The target was a DUF4911 domain-containing protein from unclassified Caudoviricetes.

Target sequence: MLEFKIKCVRGRRMYKLFSFLREVLYGRGVISSTVIDWELGEITLSIFAPGEEETLTEEIKQYCEQHSSLTFLS

Starting nanobody (VHH), numbered sequentially: EVQLVESGGGLVRAGGSLRLSCAASLRTFSSGIKTMGWFRQDPGKEREFVAAIFWGDGGTSYPDSVKGRFTISKDNARNAVYLQMNNLKPEDTAVYYCAVDLGGRSPSDDDVYWGQGTQVTVSS

All structures and binding effects were inferred from computed models of the complex, and none was measured.

## Mutant 1: F54R

In the binder's CDR2, F54 lay against target F18, R22, E23 and Y26. With arginine there, predicted affinity fell steeply from that of the starting design, which remained the running best. No reliable pose emerged, but a positive charge beside target R22 may have been unfavorable.

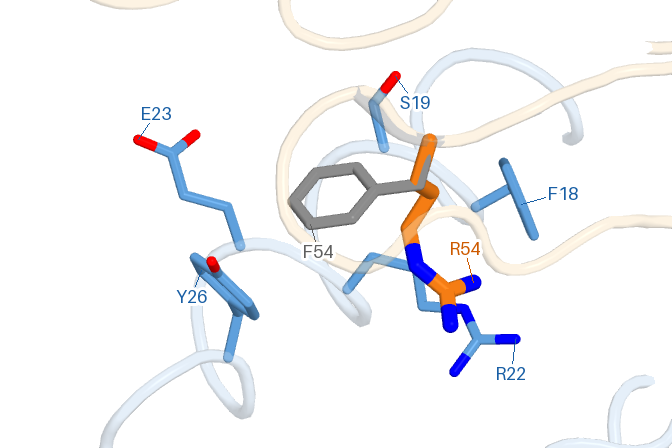
F54R overlaid on the earlier pose near target F18, R22, E23 and Y26, with the old side chain gray, the new one orange and target residues blue. These views use one predicted model apiece and draw its polar contacts as dashes; the text follows the consensus of the predictions, so the two can differ.

## Mutant 2: G37H/S106D

Binder G37 (CDR1) and S106 (CDR3) formed backbone hydrogen bonds with target Y15 and K16, respectively. The pair was predicted to diminish binding and was dropped. The complex could not be modelled confidently. Histidine may have crowded Y15, although neither mutation was tested alone.

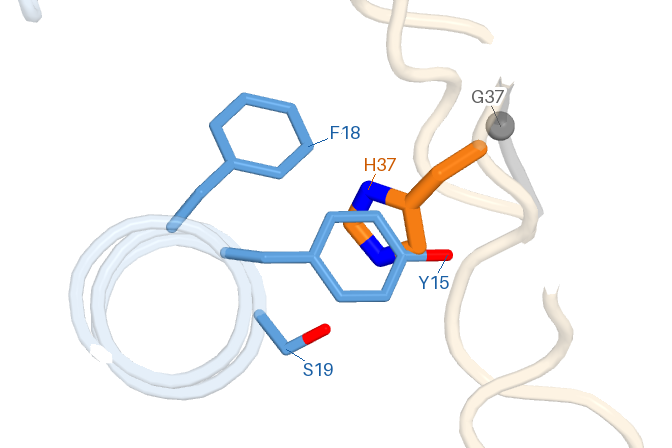
G37H overlaid on the earlier pose, with target Y15, F18 and S19.

## Mutant 3: G59M/D101G

G59 in CDR2 only grazed target F18 and R22, whereas D101 in CDR3 contacted Y15, formed a salt bridge with K16 and hydrogen-bonded to S19. This mutant was expected to be a much weaker binder and was discarded. Its pose was uncertain, but glycine could supply neither polar side-chain interaction, a plausible cost.

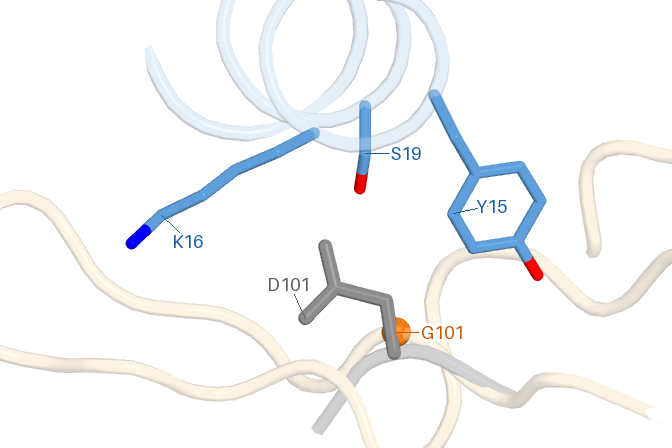
D101G with target Y15, K16 and S19.

## Mutant 4: T35L

T35 in CDR1 rested on target Y15 and F18 and made hydrogen bonds to S19 and, through backbone, to Y15. Leucine was predicted to boost binding greatly, and this mutant became the running best. L35 contacted all three residues without either bond, so covering the two aromatic rings with a larger nonpolar side chain probably mattered more. Elsewhere, binder P107 gained a backbone hydrogen bond to target H67, and binder F54 lost contact with target F18.

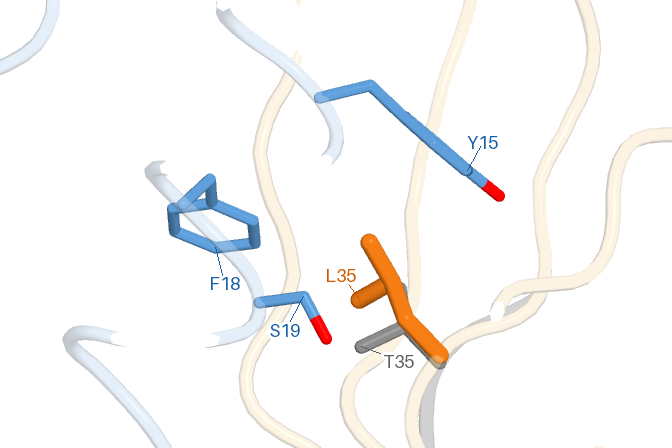
T35L with target Y15, F18 and S19.

## Mutant 5: G37L/G59E

Binder G37 had its backbone hydrogen bond to target Y15, and binder G59 brushed target R22. Together the mutations were predicted to be strongly deleterious, and neither was kept. No dependable pose resulted. Leucine may not have fitted beside Y15, though the glutamate could also have contributed.

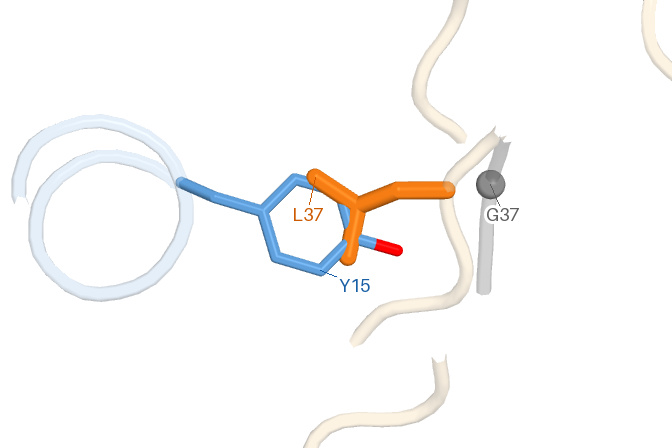
G37L overlaid on the earlier pose beside target Y15.

## Mutant 6: D109Q

In the running best, D109 of CDR3 lay against target R13 in a salt bridge. Predicted affinity fell sharply with glutamine, so aspartate stayed. Losing the charge pair may have played a part, but without a trustworthy pose the cause remained unclear.

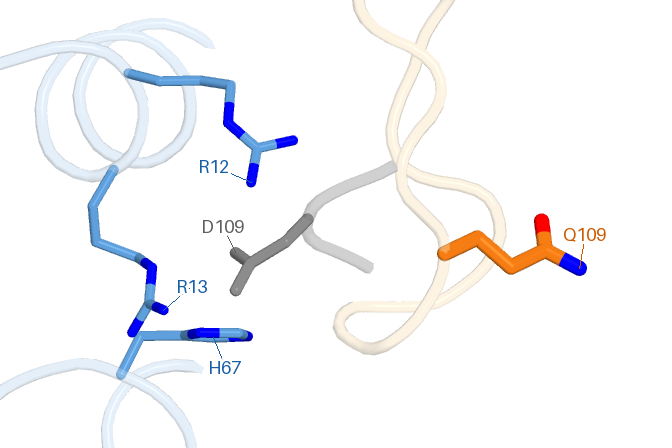
D109Q overlaid on the earlier pose, with target R12, R13 and H67.

## Mutant 7: A52P/D57G

Within CDR2, A52 touched target Y15 and F18, while D57 paired with the charge of R22 and leaned on Y26. The mutant was predicted to bind far more weakly and was set aside. It had no convincing pose. Proline could have distorted the binder's strand, and glycine removed the carboxylate facing R22; either might have been responsible.

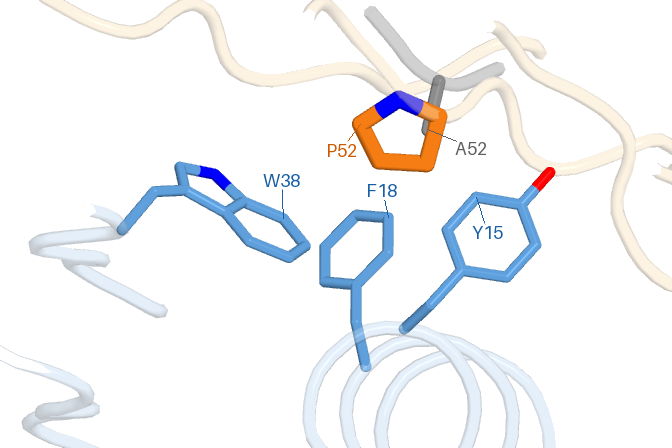
A52P overlaid on the earlier pose, with target Y15, F18 and W38.

## Mutant 8: K34Y/L35T

Binder K34 in CDR1 formed a salt bridge with target E23, and neighboring L35 covered target Y15, F18 and S19. A much weaker binder was expected from this pair, leaving the running best unchanged. The binding mode was unresolved. Restoring threonine presumably gave up leucine's advantage, while the separate effect of tyrosine was unknown.

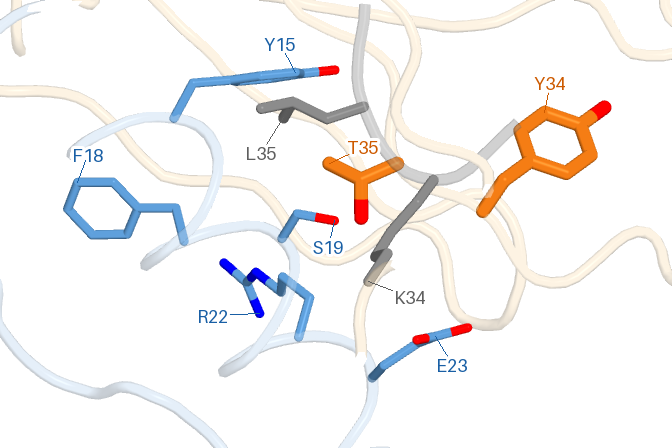
K34Y/L35T with target Y15, F18, S19 and E23.

## Mutant 9: G59F/V112I

Binder G59 made only marginal contact with target R22, and V112 in CDR3 sat against target R12, Y15 and K16. Predicted affinity rose, and both mutations entered the running best. F59 reached target F18, R22 and T34, I112 kept valine's partners, and binder D109 gained a salt bridge with target R12. Filling the space beside F18 was a likely benefit, though the two mutations were not separated.

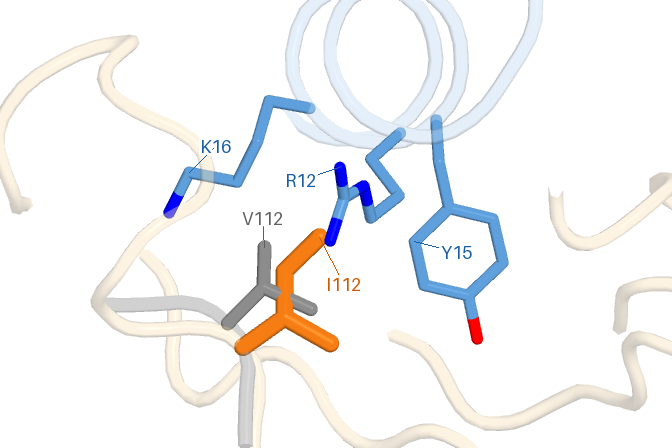
V112I with target R12, Y15 and K16.

## Mutant 10: D57T/D101N

Binder D57 and D101 formed salt bridges with target R22 and K16, respectively; D57 also touched Y26, and D101 hydrogen-bonded to S19. The double mutation was predicted to diminish binding severely and was not retained. No credible pose was obtained. Neutralizing two partners of basic target residues probably hurt, even though asparagine preserved aspartate's approximate shape.

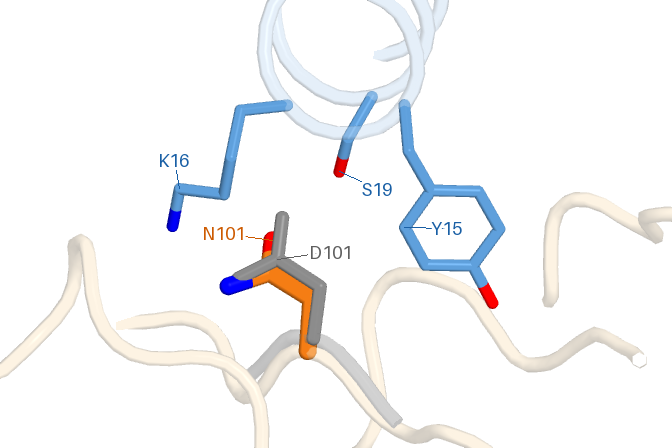
D101N overlaid on the earlier pose, with target Y15, K16 and S19.

## Mutant 11: F59L/D109P

Binder F59 contacted target F18, R22 and T34, and binder D109 lay along target R12 and R13, salt-bridged to R12. The combination was predicted to be neutral, so the running best stood. L59 and P109 touched the same residues as their predecessors. The bridge to R12 disappeared, as did that from binder K34 to target E23, while binder G104 and R105 gained backbone hydrogen bonds to target E23 and Y63. Preserved packing and these new bonds may have offset the losses.

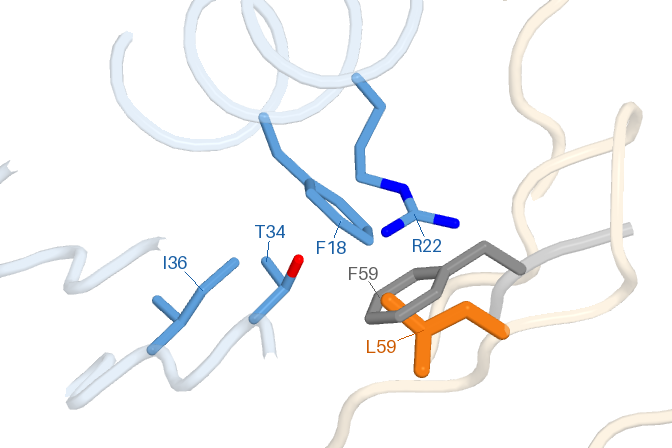
F59L with target F18, R22, T34 and I36.

## Mutant 12: L35E/I112R

Binder L35 packed against target Y15, F18 and S19, and binder I112 against target R12, Y15 and K16. Introducing the two charges was predicted to be highly deleterious, and both were rejected. Although the pose was unreliable, glutamate would plausibly suit the aromatic patch poorly, and arginine could be repelled by R12 and K16.

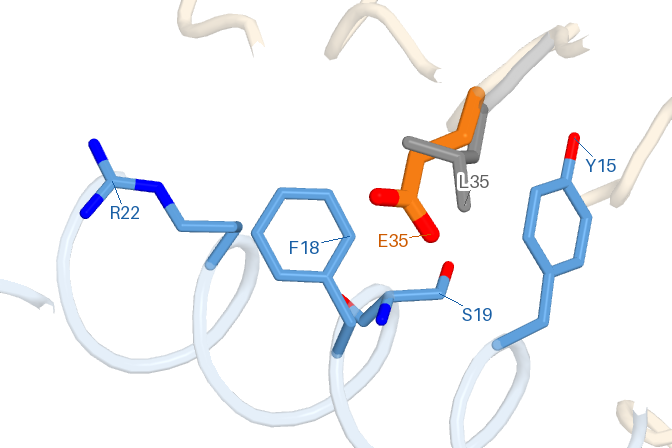
L35E overlaid on the earlier pose, with target Y15, F18 and S19.

## Mutant 13: G37P

Binder G37 was linked to target Y15 by a backbone hydrogen bond. With proline, predicted affinity fell markedly, and glycine was kept. P37 made no persistent target contact, and binder A52 and F39 lost their contacts with target Y15 and G11, respectively. Proline has a bulky ring and no backbone NH, which probably disrupted the close fit around Y15.

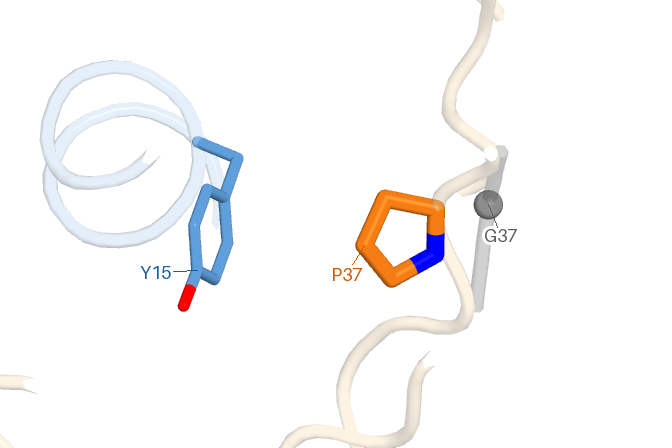
G37P beside target Y15.

## Mutant 14: L35V/F59S

Binder L35 and F59 both touched target F18, with L35 also reaching Y15 and S19, and F59 reaching R22 and T34. The mutant was predicted to bind much more weakly and was not pursued. Modelling gave no firm pose, but shortening both side chains likely left F18 poorly covered.

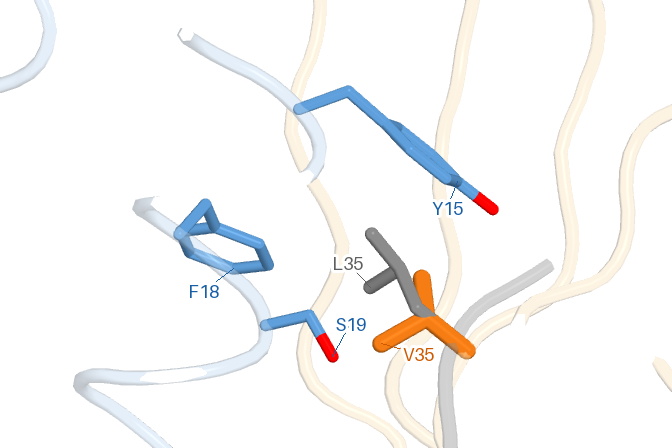
L35V with target Y15, F18 and S19.

## Mutant 15: K34H/D109K

Binder K34 was salt-bridged to target E23, and binder D109 to target R12 while also touching R13. This mutant was expected to be a weaker binder and did not replace the running best. H34 still touched E23 without the bridge, and K109 left both arginines, only skimming target K16. Repulsion by this basic patch was a plausible contributor.

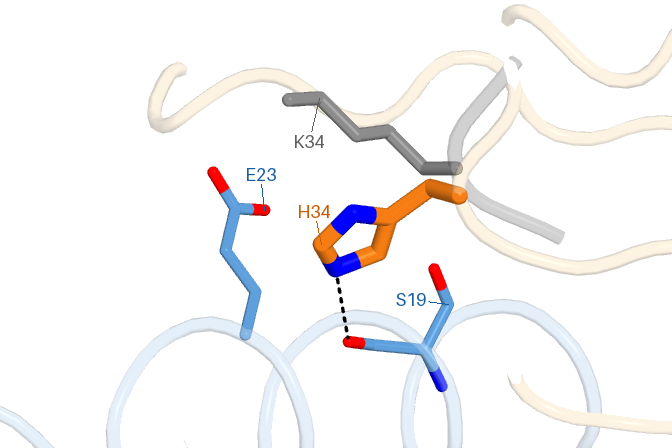
K34H with target S19 and E23.

## Mutant 16: F54L

In the running best, binder F54 contacted target R22, E23 and Y26. Leucine was predicted to diminish binding substantially and was not adopted. L54 touched target F18 and R22 instead, and binder G56 and D57 both lost their interactions with target Y26. The loop's release of Y26 may have accounted for the decline.

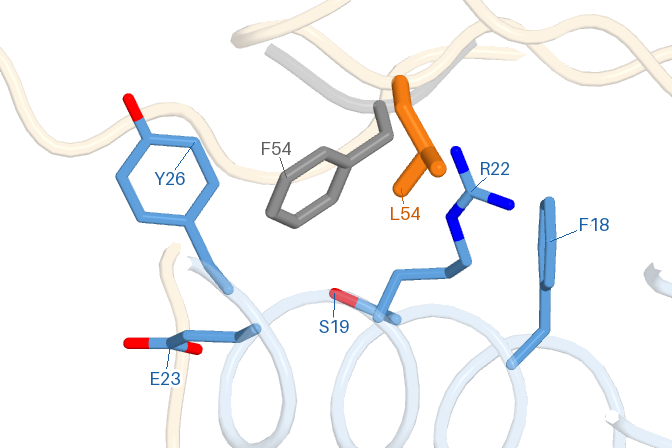
F54L with target F18, R22, E23 and Y26.

## Mutant 17: G37V

Valine replaced binder G37, the backbone hydrogen-bond partner of target Y15. Predicted affinity fell heavily, and the running best was unchanged. No secure pose was found. Together with the histidine, leucine and proline mutants, this suggested that Y15 left little room for a side chain here.

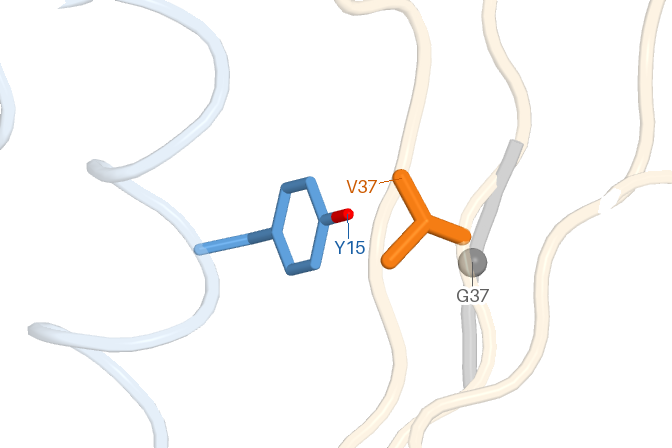
G37V overlaid on the earlier pose beside target Y15.

## Mutant 18: F54N/S61M

Binder F54 lay on target R22, E23 and Y26, while S61, also in CDR2, touched target F18 and hydrogen-bonded to W38. The pair was predicted to be very deleterious and was abandoned. With the pose in doubt, the cause could only be guessed: methionine removed the hydroxyl near W38, and asparagine may have loosened the loop's hold on Y26.

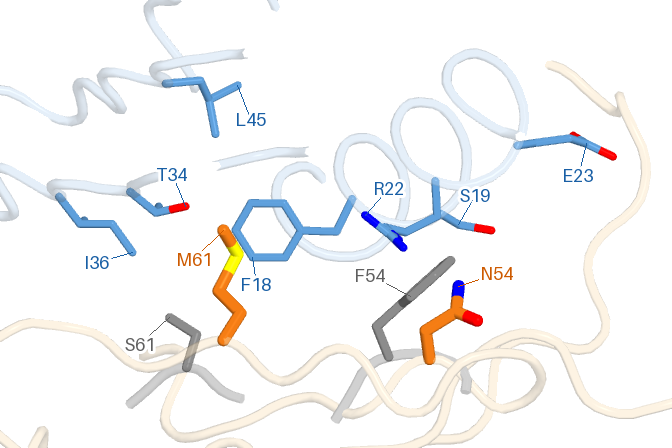
F54N/S61M with target F18, R22, E23 and I36.

## Mutant 19: F54T/G56T

Binder F54 touched target R22, E23 and Y26, and binder G56 made a backbone hydrogen bond to Y26. The mutant was predicted to bind more tightly and became the running best. T54 contacted target F18 and R22, much as leucine had, but now T56 packed against Y26 and binder D57 stayed on it. Continued coverage of Y26 may explain the contrast with F54L, although neither threonine was tested alone. The salt bridge from binder K34 to target E23 was lost.

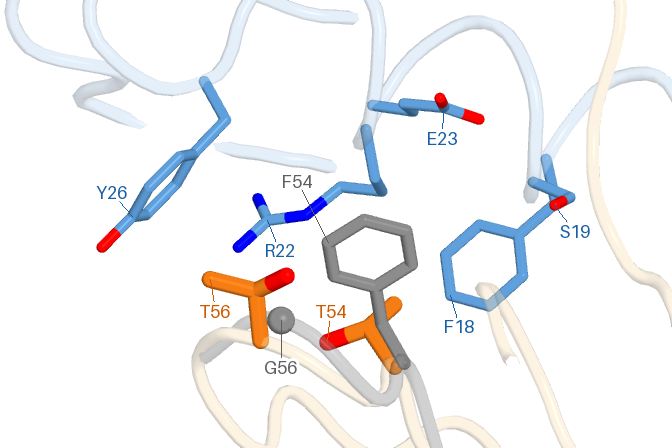
F54T/G56T with target F18, R22, E23 and Y26.

## Final design and target preferences

The best design overall carried T35L/F54T/G56T/G59F/V112I. Its interface was modelled with confidence, and it was expected to be a much stronger binder than the starting nanobody.

Final sequence: EVQLVESGGGLVRAGGSLRLSCAASLRTFSSGIKLMGWFRQDPGKEREFVAAITWTDGFTSYPDSVKGRFTISKDNARNAVYLQMNNLKPEDTAVYYCAVDLGGRSPSDDDIYWGQGTQVTVSS

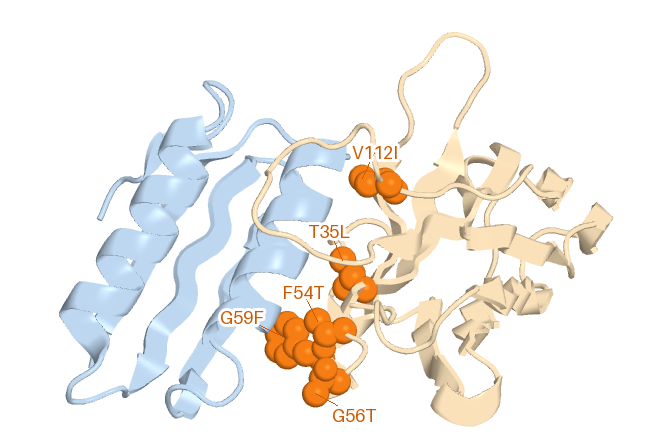
The final complex, with the target pale blue, the binder pale orange and side chains differing from the start as orange spheres.

The predictions favored nonpolar coverage of the target's helical Y15 and F18. Leucine at binder position 35 gave the clearest gain, and position 59 accommodated phenylalanine or leucine. Target Y15 appeared to require glycine at binder position 37. The binder's CDR2 did best when it held target Y26, either with F54 or through T56 in the T54/T56 pair.

Around this core, the models favored keeping binder D57 opposite target R22, D101 opposite K16 and S19, and S61 by W38, though these were changed only in double mutants. Nonpolar binder I112 suited the surface by target R12 and K16. Beside target R12 and R13, binder position 109 held aspartate, or proline in combination with F59L, whereas mutants with glutamine or lysine fared worse. The choices to avoid, by these predictions, were bulk at binder position 37, smaller or charged residues at 35, loss of contact with target Y26, and positive charges facing the target's R12, R13, K16 or R22.